Single-residue edits of a minibinder against a DUF1033 family protein

Target, a DUF1033 family protein from Bacillota: MAKWNVYLTKGEYEPWWFFEEWETSIQADYSFSEKEQALAKYQELAEELLRNYPNHQTKKDCILAAWNEEEIEYCEDCEDDIQTFHGLILFLDGEVYQPTPEEKETIFKTVLTFA

Starting minibinder, 73 residues: MKISEERAEKIYRIMRKIVKLAEKAIKKGVLEEELVEELSEIRSILKKRGENLPLSYSILRKYLRVFDDILEN

Backbone model:
Amino acid sequence: MAKWNVYLTKGEYEPWWFFEEWETSIQADYSFSEKEQALAKYQELAEELLRNYPNHQTKKDCILAAWNEEEIEYCEDCEDDIQTFHGLILFLDGEVYQPTPEEKETIFKTVLTFA
Amino acid sequence: MKISEERAEKIYRIMRKIVKLAEKAIKKGVLEEELVEELSEIRSILKKRGENLPLSYSILRKYLRVFDDILEN
């Protein structure tokens, strides 16, 4: 049985780095056994992020970073300002999902080509 | 300017991760020659751990931006 996870993240780095303990950045985990439900949730959340944040970047076809340049937090431990990134990640069985060419042109088109 | 020991350790861990990603890219033949010098700089920083080299989030962000293409945009 397949396991699909749609993660919303919030942290100091873009979501595609997966640095040690990156899982602590997870704010929501939507779990599905059915691909169509996972893709529908992913698309819903992607549209929300694209609507709510002025800056976006996508890597590996389906990992989305969104941020507002004014969302900065001072870090006393590093005496520096830290940019907050919001992320959206799609996993299949614990690995980043790799869309097919057809999916890139349909389901993921908004994330890949949003302007 | 000095950062906490805990924060410095996290930055070093991330720099080690960048080195590992770059080594994978070299094995695949995809690391551009222009990035070899930046990789050498990171290795030097890691080797000189404990010397009075300033480490900051801004310096780490510089290297993340340089190696962004390793992740295949």

The target site combined aromatic loop residues (Y13, W17, F19) with acidic neighbours (E12, E14, E20, E21), K59, and an acid-rich stretch from C75 to F85. The binder faced it with helices 1 and 3 and its N-terminal loop. All structures and effects on binding were computed predictions, not measurements. Each mutant was made from, and compared with, the best design so far.

The L21E mutant ranked about level with the starting design and was not kept. In helix 1, leucine had rested against target W17, whereas glutamate found no lasting partner, suggesting that this hydrophobic contact was dispensable.

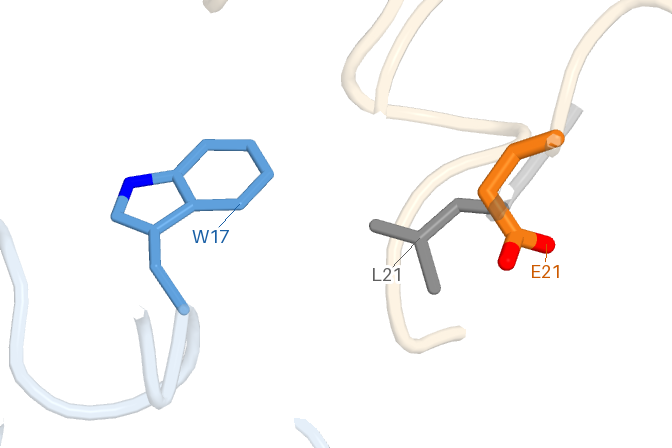
L21E near target W17, with the old side chain in gray, the new one in orange and the target's residues in blue. Dashes in these pictures mark polar contacts in a single prediction; some don't hold up in repeat predictions, and the text doesn't count them.

R7W ranked far lower. This helix 1 arginine had formed a salt bridge with target E12 and lain against target D77 and C78. With tryptophan, the binder could not be placed reliably, probably because a bulky neutral ring cannot replace a positive charge between acidic groups.

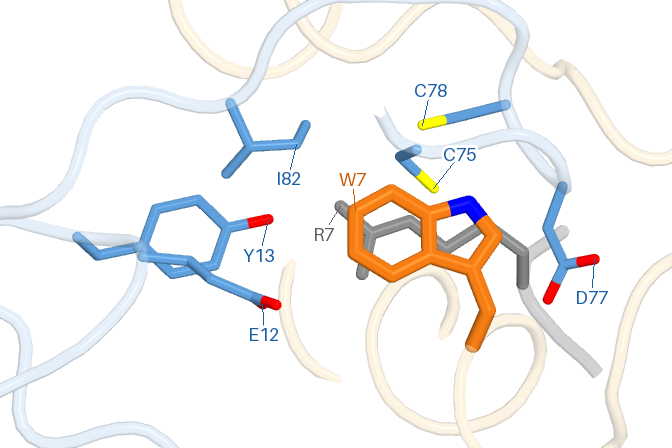
R7W with target E12, Y13, C75, D77, C78 and I82.

S4R, in the N-terminal loop, was predicted to diminish binding. Serine had sat against target D77, their backbones joined by a hydrogen bond, and the mutant's binding mode was uncertain. Although arginine complements aspartate in charge, such a close approach may require a small residue.

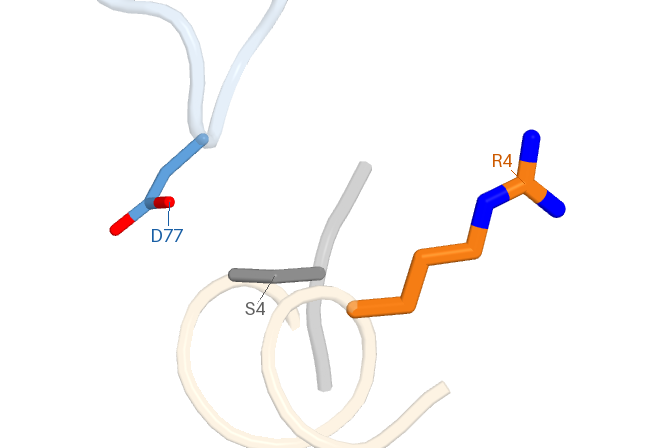
S4R near target D77, with the mutant laid onto the earlier design's pose.

D68S scored above the starting design and became the best design so far. The helix 3 aspartate had formed a salt bridge with target K59; serine instead lay against target W17. A small neutral residue may suit that ring's surroundings better than a carboxylate does. Contacts also shifted elsewhere: binder R13 traded its salt bridge with target E20 for packing against E20 and E21, binder S4 changed how it hydrogen-bonded to target D77, and binder I3 left target C78.

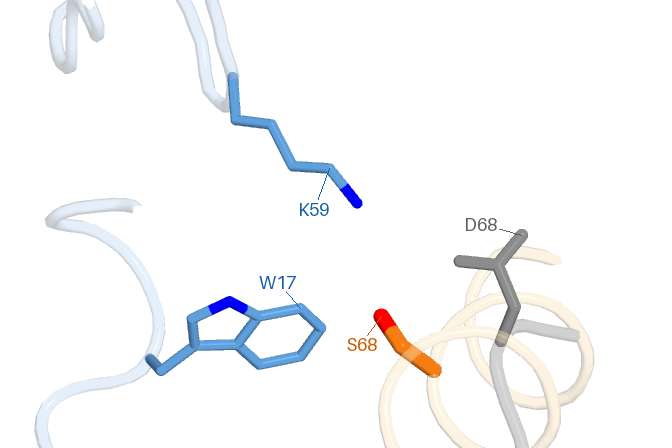
D68S with target W17 and K59, with the old binder laid onto the new pose.

K10Y scored far below the D68S design. The helix 1 lysine had only grazed target E12, yet tyrosine left the binder without a well-defined placement. Lost charge attraction or added bulk may have mattered, but so faint a contact did not explain the size of the drop.

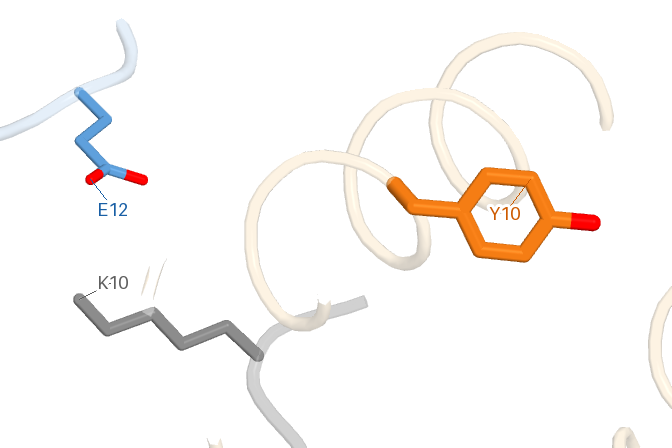
K10Y near target E12, with the mutant laid onto the earlier design's pose.

The R61M mutant was predicted to bind more weakly. From helix 3, arginine had packed against target Y13 and F85 and formed a salt bridge with target E14. Methionine, flexible but uncharged, retained only Y13. New salt bridges, from binder R65 to target E14 and binder R13 to target E20, apparently did not compensate.

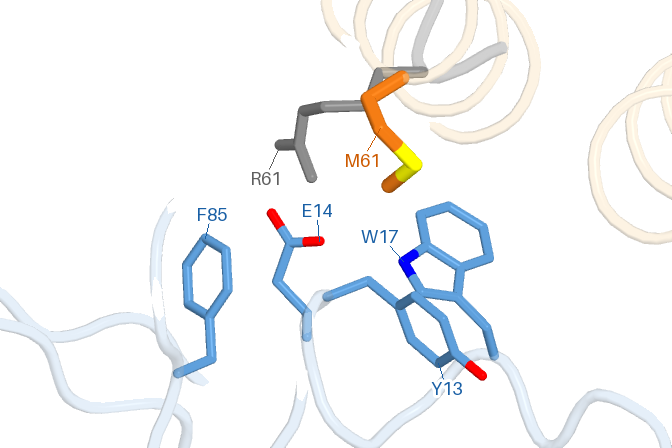
R61M with target Y13, E14, W17 and F85.

R61W ranked far lower than the best design so far, and no dependable arrangement of the complex emerged. Tryptophan cannot form the salt bridge with target E14, and its rigid ring may fit poorly beside target Y13 and F85.

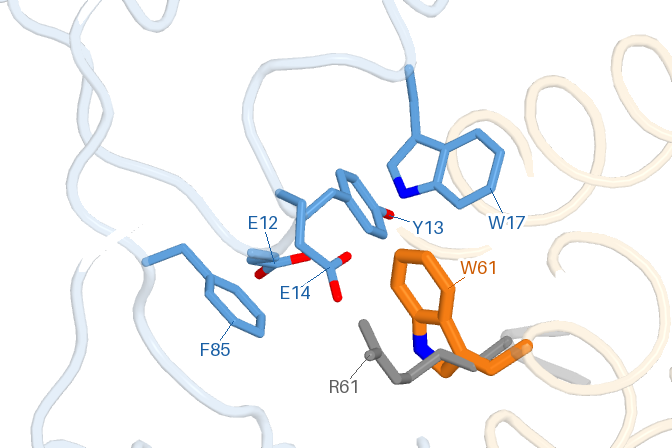
R61W with target E12, Y13, E14, W17 and F85.

R13I left the ranking essentially unchanged and was not carried forward. The helix 1 arginine had lain along target E20 and E21, pairing its charge with E21. Isoleucine packed against target F19 and E20, so a hydrophobic contact may have offset the lost salt bridge.

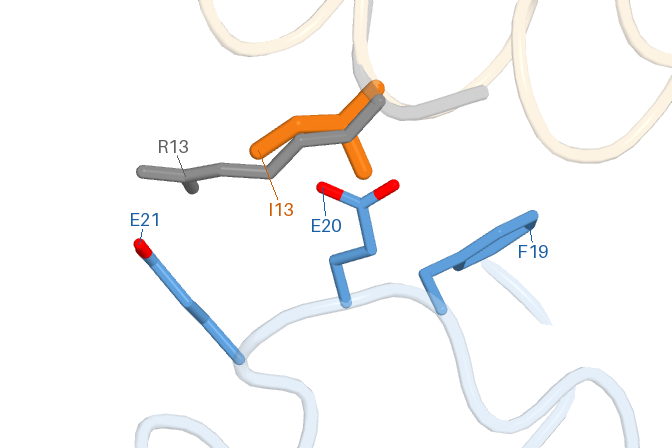
R13I with target F19, E20 and E21.

I3H was predicted to diminish binding sharply. Isoleucine in the N-terminal loop had leaned on target D77, and with histidine the docking became uncertain. A flat, polar ring may not reproduce the packing of a branched aliphatic chain.

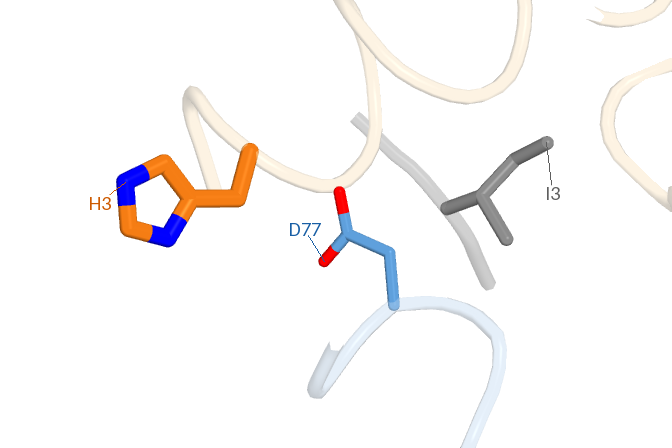
I3H near target D77, with the mutant laid onto the earlier design's pose.

K2N scored about the same as the best design so far and was set aside. Both side chains merely brushed target D77, consistent with a peripheral loop position. Binder M1 lost its contact with target E79 at no evident cost.

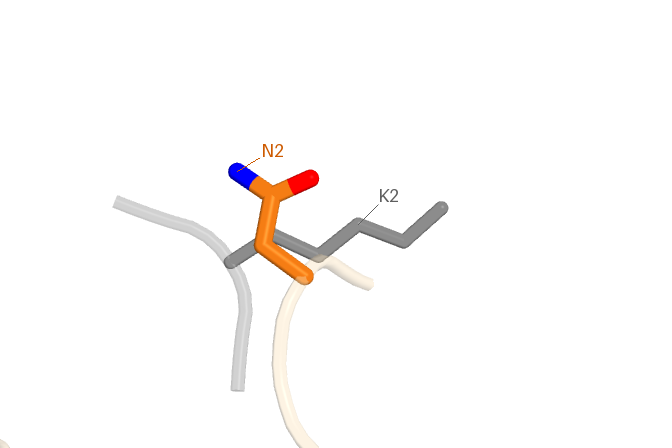
K2N, with no target residue close enough to be drawn.

R61Y scored far below the best design so far. Arginine's contacts with target Y13, E14 and F85 gave way to an unresolved binding mode. As with tryptophan, a neutral ring seemed a poor substitute for a long cation, despite the aromatic neighbours.

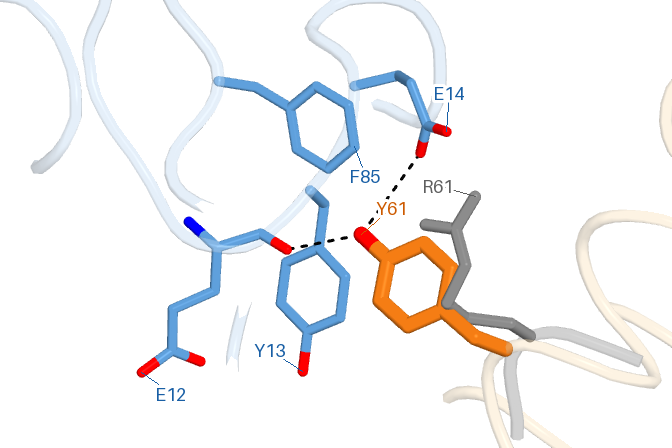
R61Y with target E12, Y13, E14 and F85.

R61K ranked lower. Lysine preserved the salt bridge with target E14 and the packing against target Y13, but lost target F85. Charge alone therefore seemed insufficient. Taken together, the substitutions here suggested that arginine's reach and flat, charged guanidinium group both contributed.

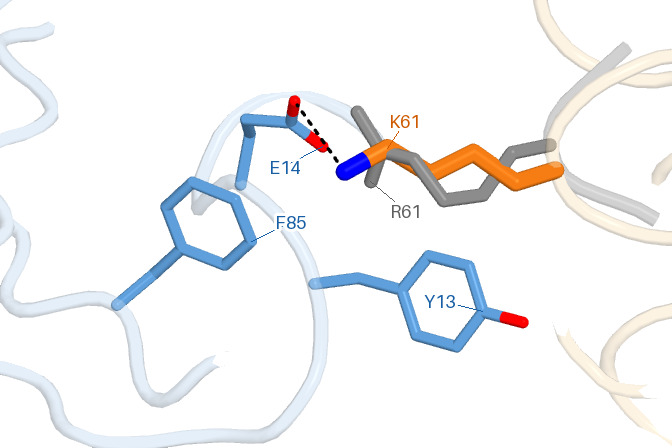
R61K with target Y13, E14 and F85.

Y57R was predicted to boost binding greatly, making D68S+Y57R the best design so far. The helix 3 tyrosine had hydrogen-bonded to the backbone of target E12 and packed against target Y13, D80 and I82. Arginine kept all of these except the D80 contact and added a hydrogen bond to Y13. That bond, together with a positive charge in acidic surroundings, plausibly explained the gain, while the long side chain still supplied packing.

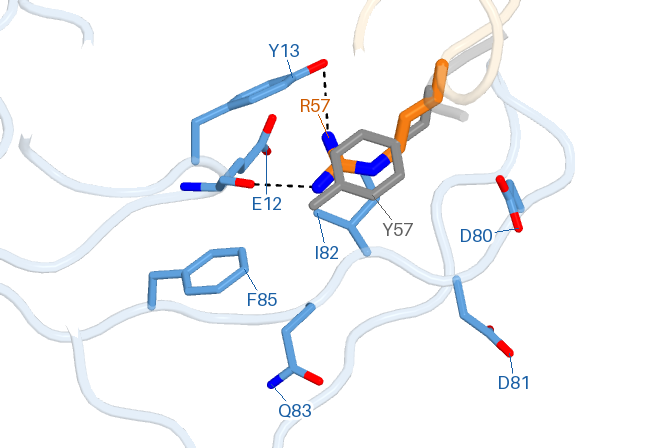
Y57R with target E12, Y13, D80, D81, I82, Q83 and F85.

R7F ranked far below D68S+Y57R. Arginine had paired with target E12 while lying against target C75, D77 and C78, and phenylalanine yielded no trustworthy placement. This echoed R7W, although neither mutant separated the loss of charge from the change in shape.

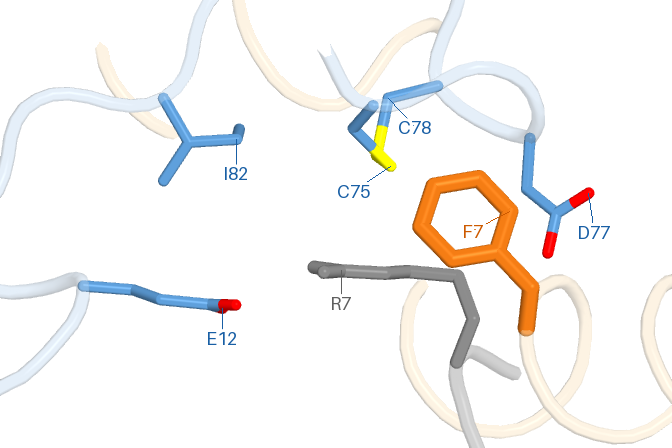
R7F with target E12, C75, D77, C78 and I82.

R65T made no appreciable difference to the ranking and was not retained. Either residue at this helix 3 position only skimmed target W17. Binder R57 lost its hydrogen bonds to target E12 and Y13 without a clear penalty, which cautioned against crediting the Y57R gain to hydrogen bonding alone.

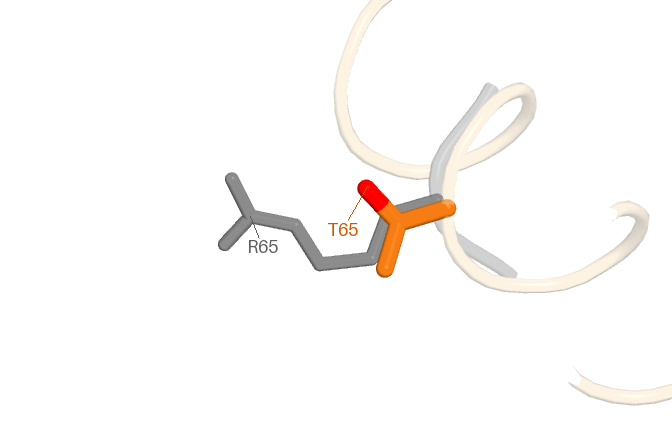
R65T, with no target residue near enough to be shown.

The R16D mutant was predicted to bind far more weakly. The helix 1 arginine had formed a salt bridge with target E20, whereas aspartate made no persistent contact and was probably repelled by that glutamate. Binder R13 took up a salt bridge with E20, but binder R7 lost its packing against target D77 and C78, suggesting a disturbance that spread along the helix.

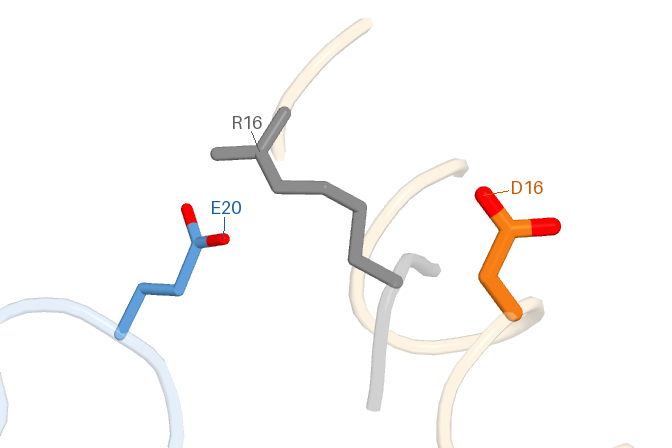
R16D near target E20.

M15I scored far below the best design so far. This helix 1 methionine had no stable contact with the target, yet the mutant could not be docked with confidence. The contacts did not explain this; a β-branched residue might have disturbed the helix or the binder's own packing.

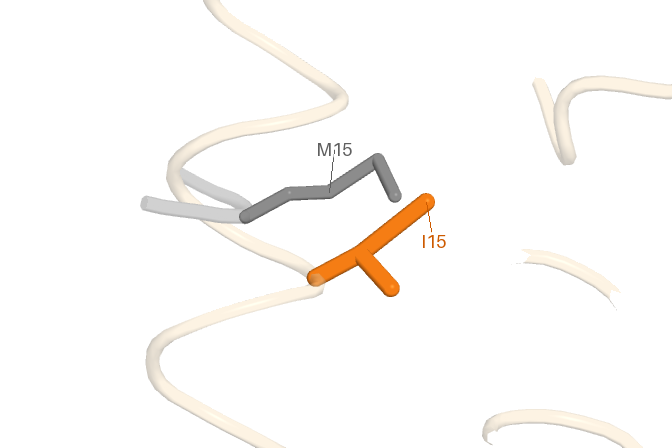
M15I, with no target residue within drawing distance.

I3N ranked far lower. Where isoleucine had packed against target D77, asparagine scarcely reached it. Binder S4 also lost its hydrogen bond to D77, and binder R57 its packing against target Y13. Together with I3H, this suggested that an aliphatic side chain helped seat the N-terminal loop.

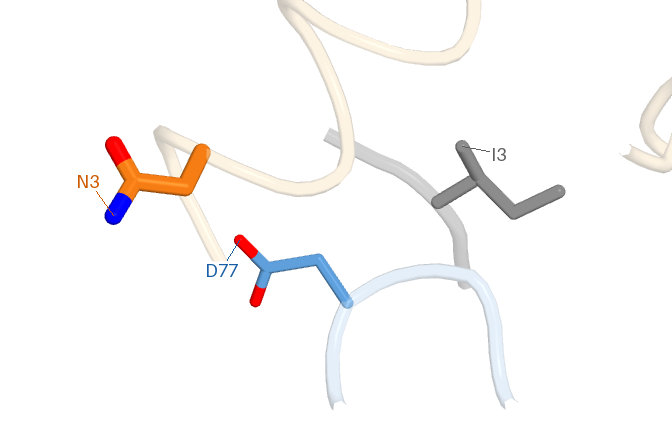
I3N near target D77, with the old binder laid onto the new pose.

The best design overall was D68S+Y57R, which ranked far higher than the start and had a confidently predicted interface.

Final sequence: MKISEERAEKIYRIMRKIVKLAEKAIKKGVLEEELVEELSEIRSILKKRGENLPLSRSILRKYLRVFSDILEN

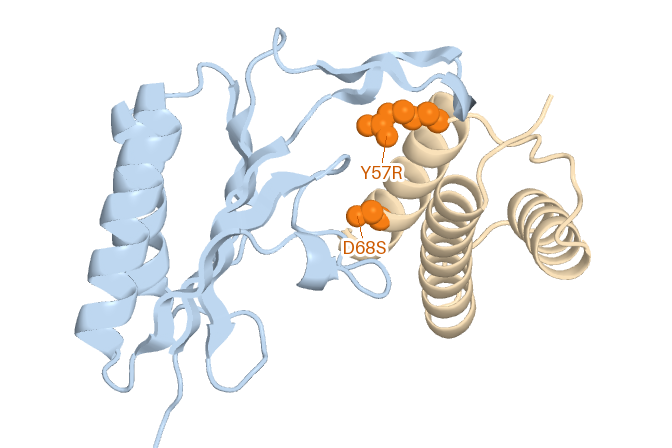
The final complex, with the target in pale blue, the binder in pale orange and the side chains changed by D68S+Y57R as orange spheres.

The predictions favored a binder that meets this target's acidic residues with long, positive side chains while covering its aromatic loop. Arginine was preferred at binder position 7 (target E12 and C75, D77 and C78), position 16 (target E20), position 57 (target Y13, I82 and the E12 backbone) and position 61 (target Y13 and E14), where even lysine fell short. Lysine was preferred to tyrosine at position 10, and formed a salt bridge with target E12 in the final model. Binder I14 and L64 provided hydrophobic cover for the aromatic loop, K17 hydrogen-bonded to its backbone, and E72 paired with target K59, although none of these was tested by an edit.

The predictions also favored a small neutral serine at binder position 68 beside target W17, isoleucine and serine at positions 3 and 4 against target D77, and keeping methionine at 15. Positions 2, 13, 21 and 65 tolerated the substitutions tried. They disfavored aromatic rings at 7, 10 and 61, a negative charge at 16, polar residues at 3, arginine at 4 and isoleucine at 15.